User: The target is a YaeQ family protein from Sphaerotilaceae.

Target sequence: MAIRSTVHKADLSIADMDRHHYADHSLTLARHPSETEERLMVRLVAFSMHAEERLTPAGGISTEDEPDFWHLDDTGSIRLWLQVGLPDERLLRKASGRSDEVILYTYGGRKAEAWRQDNAAALAKLSKLTIWYLPDDECEALLPLVERTMRLGATIQDGHLLLAGDKASVEITPQLWQRGQAG

Starting minibinder: QDEEADEAFRKLRRPFRKEFRKLWKLFKKASRSGNPDEERRVEEQMKQLREEASREFAEWAKERRRR

Folding the sequences together gives this model.
Amino acid sequence: MAIRSTVHKADLSIADMDRHHYADHSLTLARHPSETEERLMVRLVAFSMHAEERLTPAGGISTEDEPDFWHLDDTGSIRLWLQVGLPDERLLRKASGRSDEVILYTYGGRKAEAWRQDNAAALAKLSKLTIWYLPDDECEALLPLVERTMRLGATIQDGHLLLAGDKASVEITPQLWQRGQAG
Amino acid sequence: QDEEADEAFRKLRRPFRKEFRKLWKLFKKASRSGNPDEERRVEEQMKQLREEASREFAEWAKERRRR
């Protein structure tokens, strides 16, 4: 019996005044049966904050050793590895060795804090790794936006994201846990 | 020319940044007061402004490529 992903489509209208990115993006995102709707929405938040023409979905939770999104250059080199969740530090170490920049969006309250504490020494050694944390109440507020076809507006200014759909609008303020040295 | 392009982009962006900041303040006030009709009205204005910014940036980027 094959396990089937649910396919979500998201049309994002993005106005990012911090990065000067103003564009529409159409995403088709597979959500594996083991992936929560909350994680799906955190994937959309992460994409919105780092959106660019060449940032594309990858295997994520469905494919070991692939990010949720990546930016590949013309030679296939990974410019950006964009990850969501509480990955094993070994995945982040491999991502750092393969990529110019690694950005993690993590969430989960006490579970995320314990993960950070348990991996503190290993994470600090990863000079290419930036870690953003999303507070629980903000992640919970994303759930009413979940649909099979979503039309969302993303407005980003001063590190704040306003994500607006037909049923709700949510302000997300990612908290910086670790800043990478890209380059 | 790179310096001129950067300045031109900043001038294009400045009025949108100012208006988005204004609308964001209005949205927060409506949300804090529990006024969903006002939230919807402000979000519609933000939607229109996002569409306008997207068009203006696309035109600026197109002109830059021609040079």

All structures and outcomes here are computed predictions, untested by experiment.

What happens on changing binder arginine 17 to methionine?

Advisor: Arg17 sits in helix 1, with unknown partners because the starting design has no reliable placement on the target. Predicted binding is essentially unchanged. The mutant is not reliably placed either, and the starting design remains the parent sequence.

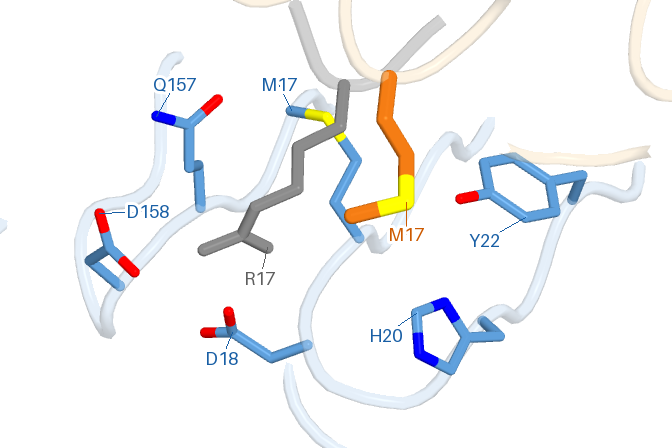
Arginine 17 to methionine, with the old side chain gray, the new one orange, and target Met17, Asp18, His20, Tyr22, Gln157 and Asp158 blue. Each close-up shows one of several predicted models, with close polar atoms joined by dashes; the description keeps to bonds found in a majority of the models.

User: What about phenylalanine 20 to tyrosine?

Advisor: Binder Phe20, also in helix 1, has no assignable contacts. This mutant is inferior by the score and is dropped. Tyrosine adds a hydroxyl to the ring, but without a dependable complex the loss cannot be explained.

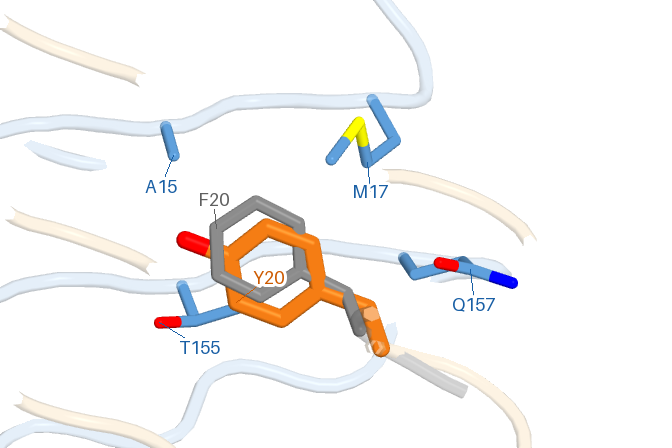
Phenylalanine 20 to tyrosine, with target Ala15, Met17, Thr155 and Gln157.

User: And arginine 50 to alanine?

Advisor: Arg50 lies in binder helix 2, its partners likewise uncertain. Predicted binding is reduced, so arginine stays. The mutant's placement is unresolved, though the result suggests that the long, charged side chain contributes something a methyl group cannot.

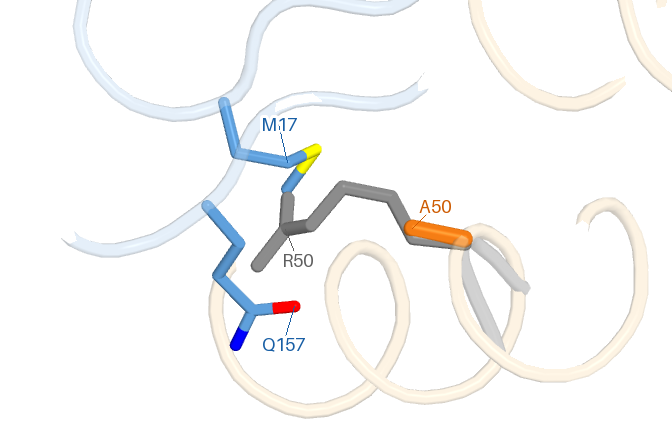
Arginine 50 to alanine, with the old binder overlaid on the new pose and target Met17 and Gln157 shown.

User: How does methionine 46 to arginine fare?

Advisor: What Met46 touches from binder helix 2 is undetermined. The replacement reduces predicted binding and is discarded. It puts a charge in place of a hydrophobic side chain, but no trustworthy arrangement shows whether that is the cause.

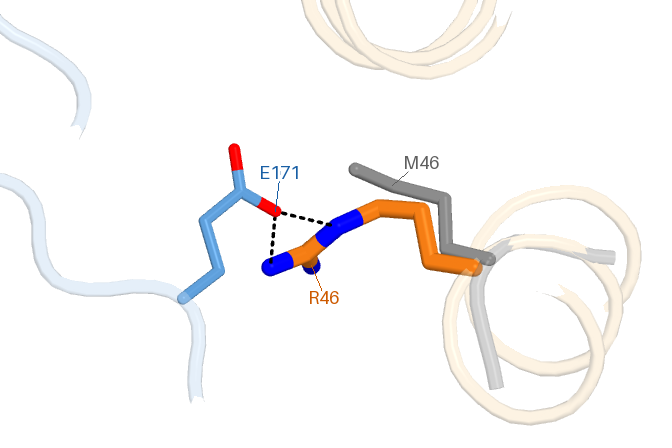
Methionine 46 to arginine, with the old binder overlaid on the new pose and target Glu171 shown.

User: What does glutamate 43 to phenylalanine do?

Advisor: Glu43, in binder helix 2, has no established partners. By the score, the mutant is inferior, and glutamate is retained. The binder still has no settled position, so contacts offer no explanation.

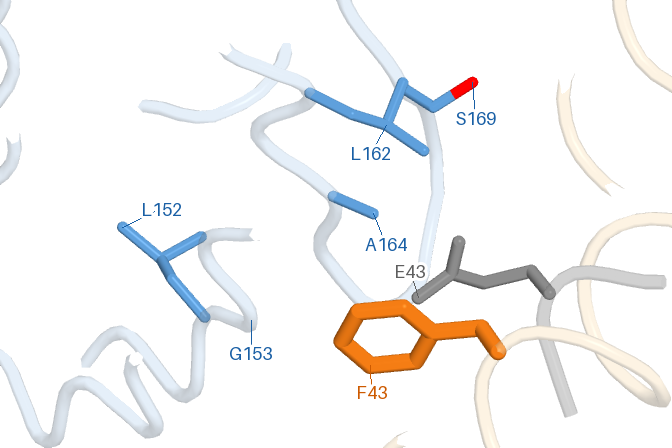
Glutamate 43 to phenylalanine, with target Leu152, Gly153, Leu162, Ala164 and Ser169.

User: How about arginine 50 to isoleucine?

Advisor: The contacts of binder Arg50 remain undefined. Predicted binding is reduced, leaving the parent sequence as it is. The mutant has no clear docking, and a larger hydrophobic group seems no more able than alanine to stand in for arginine.

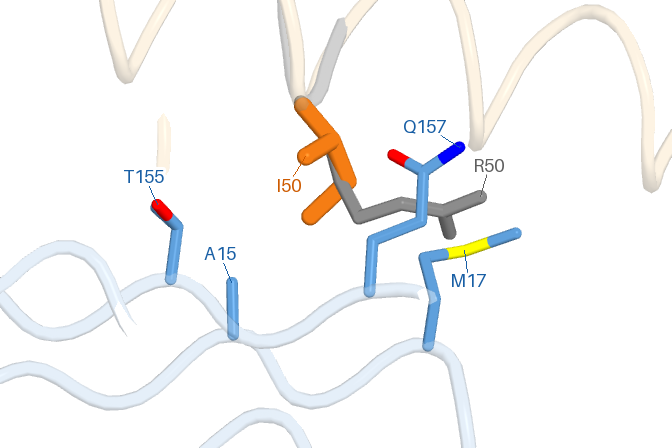
Arginine 50 to isoleucine, with the old binder overlaid on the new pose and target Ala15, Met17, Thr155 and Gln157 shown.

User: What comes of phenylalanine 57 to leucine?

Advisor: Phe57 is in binder helix 2, again without assignable contacts. Predicted binding is improved, and this mutant becomes the parent sequence. The binder now takes a well-defined position, with Leu57 resting against target Tyr22. The smaller side chain may fit beside that ring more easily while remaining hydrophobic.

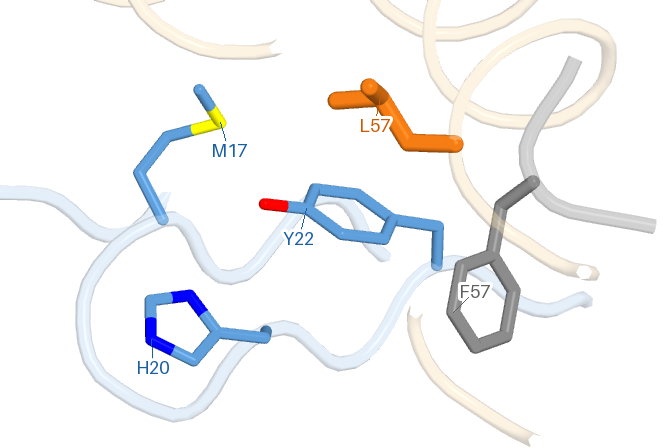
Phenylalanine 57 to leucine, with target Met17, His20 and Tyr22.

User: What about arginine 13 to lysine?

Advisor: From helix 1, binder Arg13 lies against target Met17 and His20 and hydrogen bonds to the histidine. The mutant is comparable by the score and is not adopted. Lys13 loses Met17 but keeps both kinds of interaction with His20, so another long, basic side chain appears adequate.

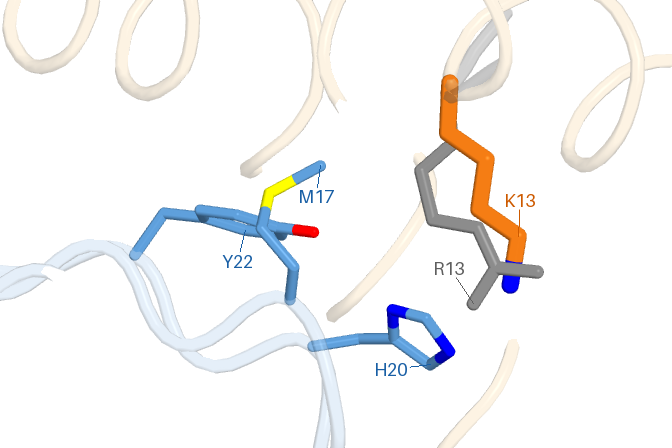
Arginine 13 to lysine, with target Met17, His20 and Tyr22.

User: How does arginine 50 to isoleucine behave in this parent sequence?

Advisor: Binder Arg50 now stretches over target Ala15 and Gly153 and hydrogen bonds to Thr155. Predicted binding is greatly reduced, and the replacement is rejected. The binder loses its defined placement. Isoleucine probably lacks the reach to cover those small strand residues, and its side chain cannot hydrogen bond.

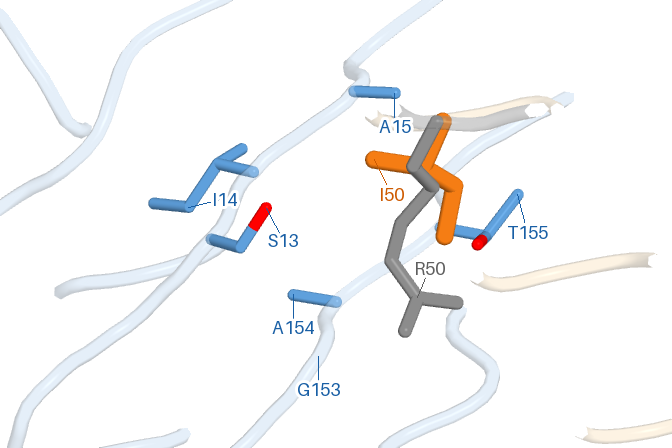
Arginine 50 to isoleucine, with the mutant overlaid on the earlier pose beside target Ser13, Ile14, Ala15, Gly153, Ala154 and Thr155.

User: And arginine 67 to alanine?

Advisor: Arg67 ends the binder in a loop and makes no lasting contact with the target. Predicted binding is about unchanged, so the parent sequence stands. Ala67 has no stable partner either, which is likely why the choice matters little.

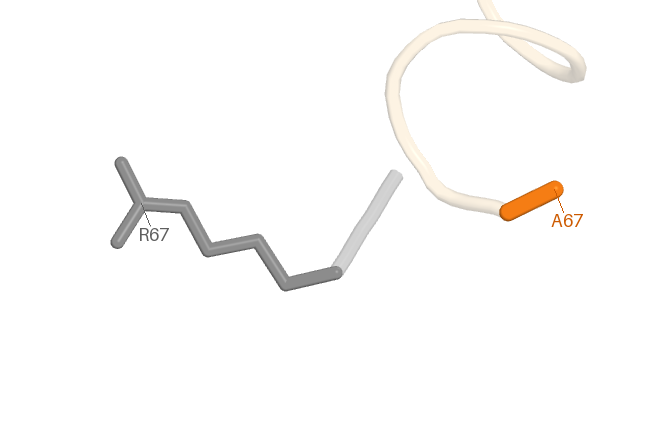
Arginine 67 to alanine, with the old binder overlaid on the new pose and no target residue near enough to draw.

User: What follows from arginine 13 to threonine?

Advisor: Binder Arg13 touches target Met17 and His20, with a hydrogen bond to the latter. This mutant is far inferior by the score and is set aside. It can no longer be placed reliably. Since lysine is tolerated, threonine may lack the necessary length or charge, and its branching near the backbone also suits a helix less well.

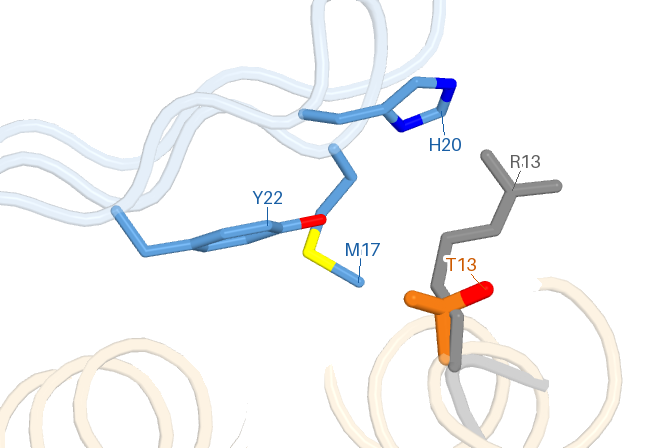
Arginine 13 to threonine, with the mutant overlaid on the earlier pose beside target Met17, His20 and Tyr22.

User: How about serine 54 to isoleucine?

Advisor: Ser54, in binder helix 2, only grazes target Tyr22 and Ala23. Predicted binding is greatly improved, and Ile54 joins Leu57 in the parent sequence. Isoleucine nestles against target Ser13, Ile14, Tyr22 and Ala23, plausibly filling space over the strands that the small, polar serine leaves open. Binder Phe9 and Ala58 also come against target Tyr22, while binder Arg17 loses a salt bridge to target Asp18.

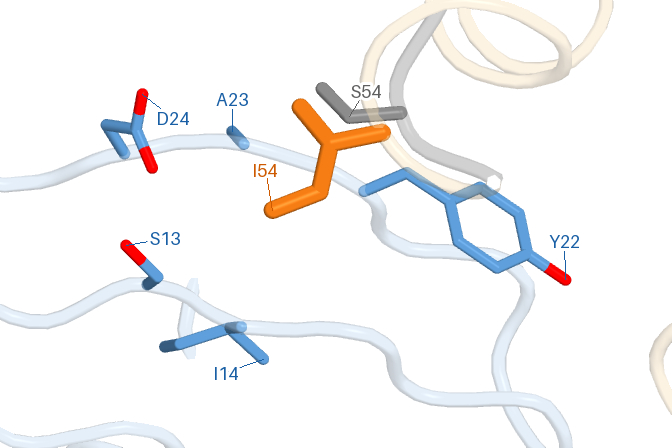
Serine 54 to isoleucine, with target Ser13, Ile14, Tyr22, Ala23 and Asp24.

User: What does tryptophan 24 to tyrosine do?

Advisor: Trp24, in binder helix 1, spreads across target Thr155, His160, Leu161, Leu162 and Glu171. The replacement leaves predicted binding roughly unchanged, and tryptophan stays. Tyr24 touches only Glu171, to which it also hydrogen bonds. Binder Phe20 and Arg21 pick up target Ala15 and Gln157, respectively, while binder Ala58 leaves target Tyr22. The gains may offset the smaller ring's narrower coverage.

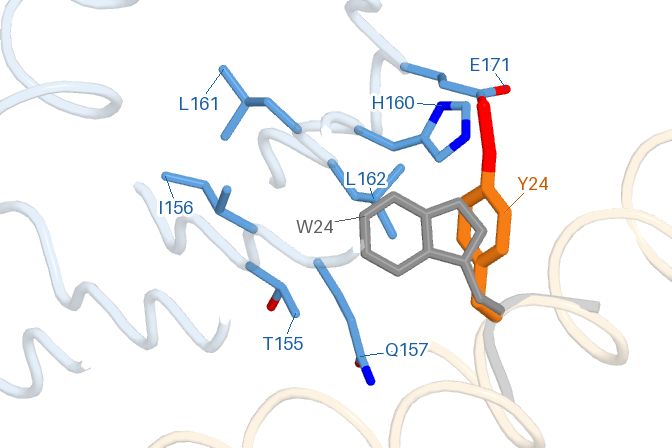
Tryptophan 24 to tyrosine, with target Thr155, Ile156, Gln157, His160, Leu161, Leu162 and Glu171.

User: And leucine 57 to tryptophan?

Advisor: Binder Leu57 rests on target Tyr22. The two designs are about level by the score, so leucine is kept. Trp57 reaches target His20 as well as Tyr22, and binder Phe20, Arg21 and Trp24 gain target Ala15, Gln157 and Ile156, respectively. However, binder Arg13 loses its hold on target His20, and binder Arg17 its salt bridge to target Asp158, so the changes may cancel. With so large a ring tolerated, size alone cannot explain leucine's earlier advantage over phenylalanine.

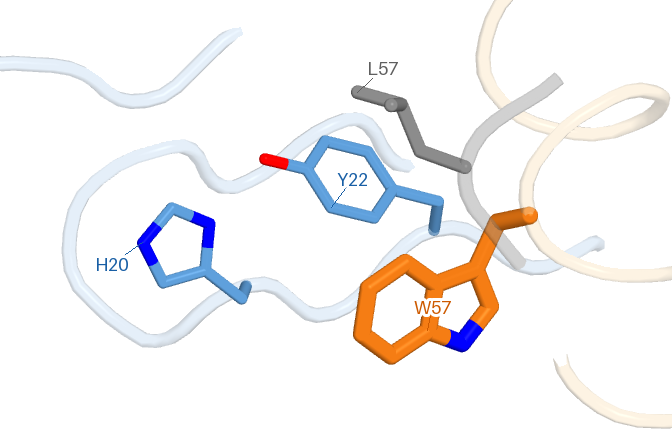
Leucine 57 to tryptophan, with target His20 and Tyr22.

User: What happens with arginine 64 to isoleucine?

Advisor: Arg64, late in binder helix 2, just brushes target His20. Predicted binding is effectively unchanged, and the mutant is not carried forward. Ile64 makes no persistent target contact, suggesting a peripheral position.

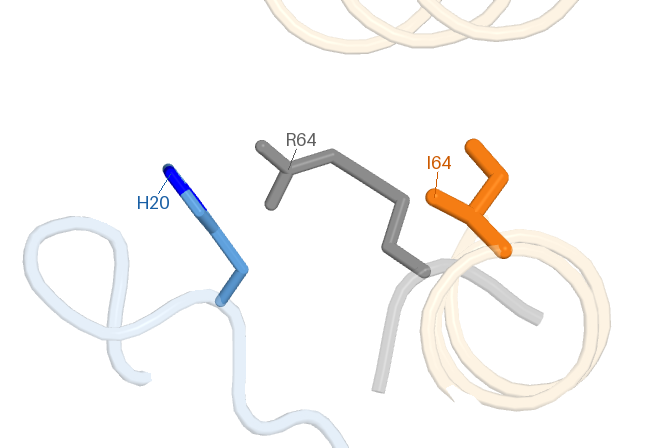
Arginine 64 to isoleucine, with target His20.

User: How does arginine 50 to asparagine fare?

Advisor: Binder Arg50 covers target Ala15 and Gly153 and hydrogen bonds to Thr155. By the score this mutant is far inferior, so arginine remains. Asn50 hydrogen bonds to target Thr155 and the backbone of Ala154, but the packing against Ala15 and Gly153 is gone. Taken with alanine and isoleucine, this suggests that arginine's length, and perhaps its charge, matters in a way hydrogen bonds alone cannot replace.

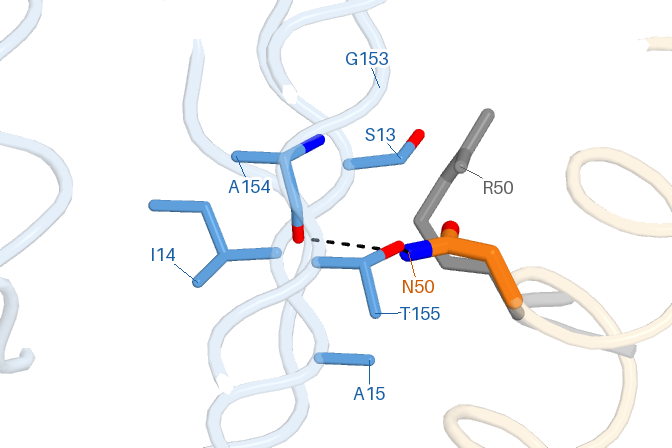
Arginine 50 to asparagine, with target Ser13, Ile14, Ala15, Gly153, Ala154 and Thr155.

User: What about phenylalanine 27 to tryptophan?

Advisor: Phe27, in binder helix 1, lies against target Leu162 and Ser169. The mutant is superior by the score and becomes the parent sequence. Trp27 keeps those partners and extends to target Glu171. Binder Trp24 gives up its packing on that glutamate, while binder Phe20 gains target Ala15. The broader ring probably covers this part of the strands more fully.

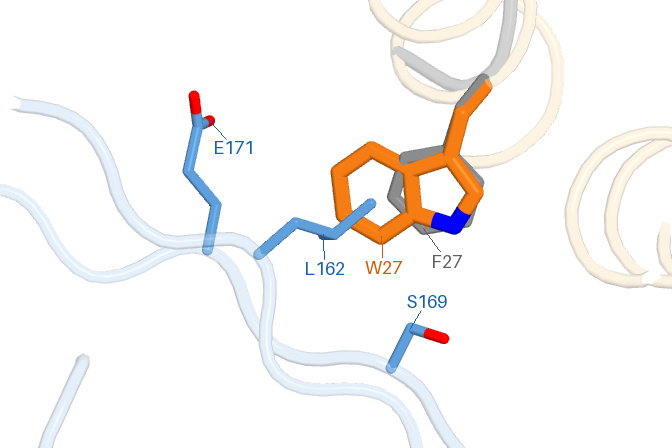
Phenylalanine 27 to tryptophan, with target Leu162, Ser169 and Glu171.

User: And arginine 17 to glutamate?

Advisor: Binder Arg17 lies along target Met17 and hydrogen bonds to its backbone. It also forms a salt bridge with target Asp158, and its own backbone hydrogen bonds to target Gln157. Predicted binding is about unchanged, and arginine is retained. Glu17 keeps the Met17 packing and the Gln157 bond but loses the rest. Binder Arg21 and Trp24 gain target Gln157, and Trp24 regains its packing on Glu171. Meanwhile binder Ile54 loses target Ile14, and binder Ala58 and Ala61 lose target Tyr22. The salt bridge seems dispensable, perhaps because neighboring contacts adjust.

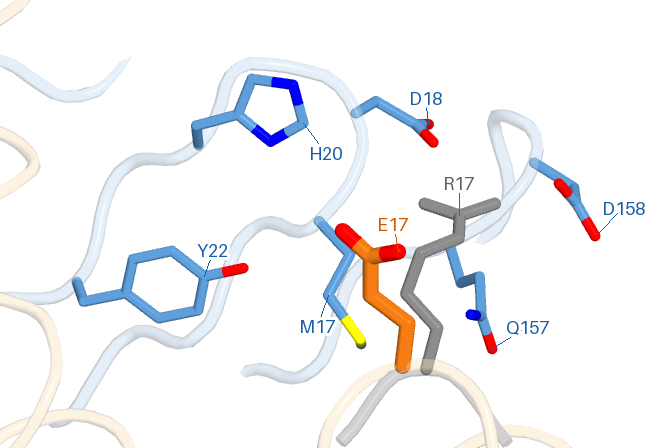
Arginine 17 to glutamate, with target Met17, Asp18, His20, Tyr22, Gln157 and Asp158.

User: Which design is best overall, and what does this target want from a binder?

Advisor: The best combines phenylalanine 57 to leucine, serine 54 to isoleucine and phenylalanine 27 to tryptophan. It is far superior to the start by the score, and its interface is predicted with confidence.

Final sequence: QDEEADEAFRKLRRPFRKEFRKLWKLWKKASRSGNPDEERRVEEQMKQLREEAIRELAEWAKERRRR

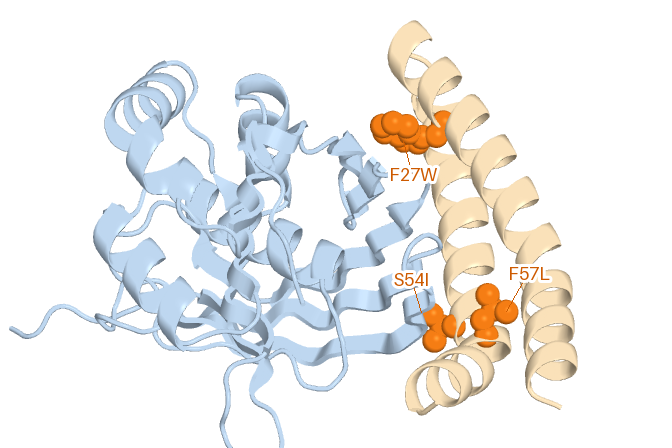
The whole final complex, with the target pale blue, the binder pale orange, and side chains that differ from the start as orange spheres.

The predictions favor two helices laying hydrophobic side chains across the target's strands. On binder helix 2, Ile54 brings a large gain where it meets target Ser13, Ile14, Tyr22 and Ala23, with binder Leu57 alongside on Tyr22. On helix 1, aromatic rings provide coverage: Phe20 over target Ala15, Met17 and Thr155, and Trp24 and Trp27 around target Leu162.

They also favor long, basic side chains: arginine at binder position 50, spanning target Ala15, Gly153 and Ala154 and hydrogen bonding to Thr155, and arginine or lysine at binder position 13, beside target His20. Binder Arg21 and Lys28 form modelled salt bridges with target Asp158 and Glu171, respectively, though no mutant tests their value.

The main replacements to avoid are the shorter side chains tried at binder positions 13 and 50. Tyr20, Phe43 and Arg46 in the binder are also disfavored, although that evidence comes from designs without a reliable placement. Binder Glu17, Tyr24, Trp57, Ile64 and Ala67 are each tolerated, but bring no clear gain in predicted binding.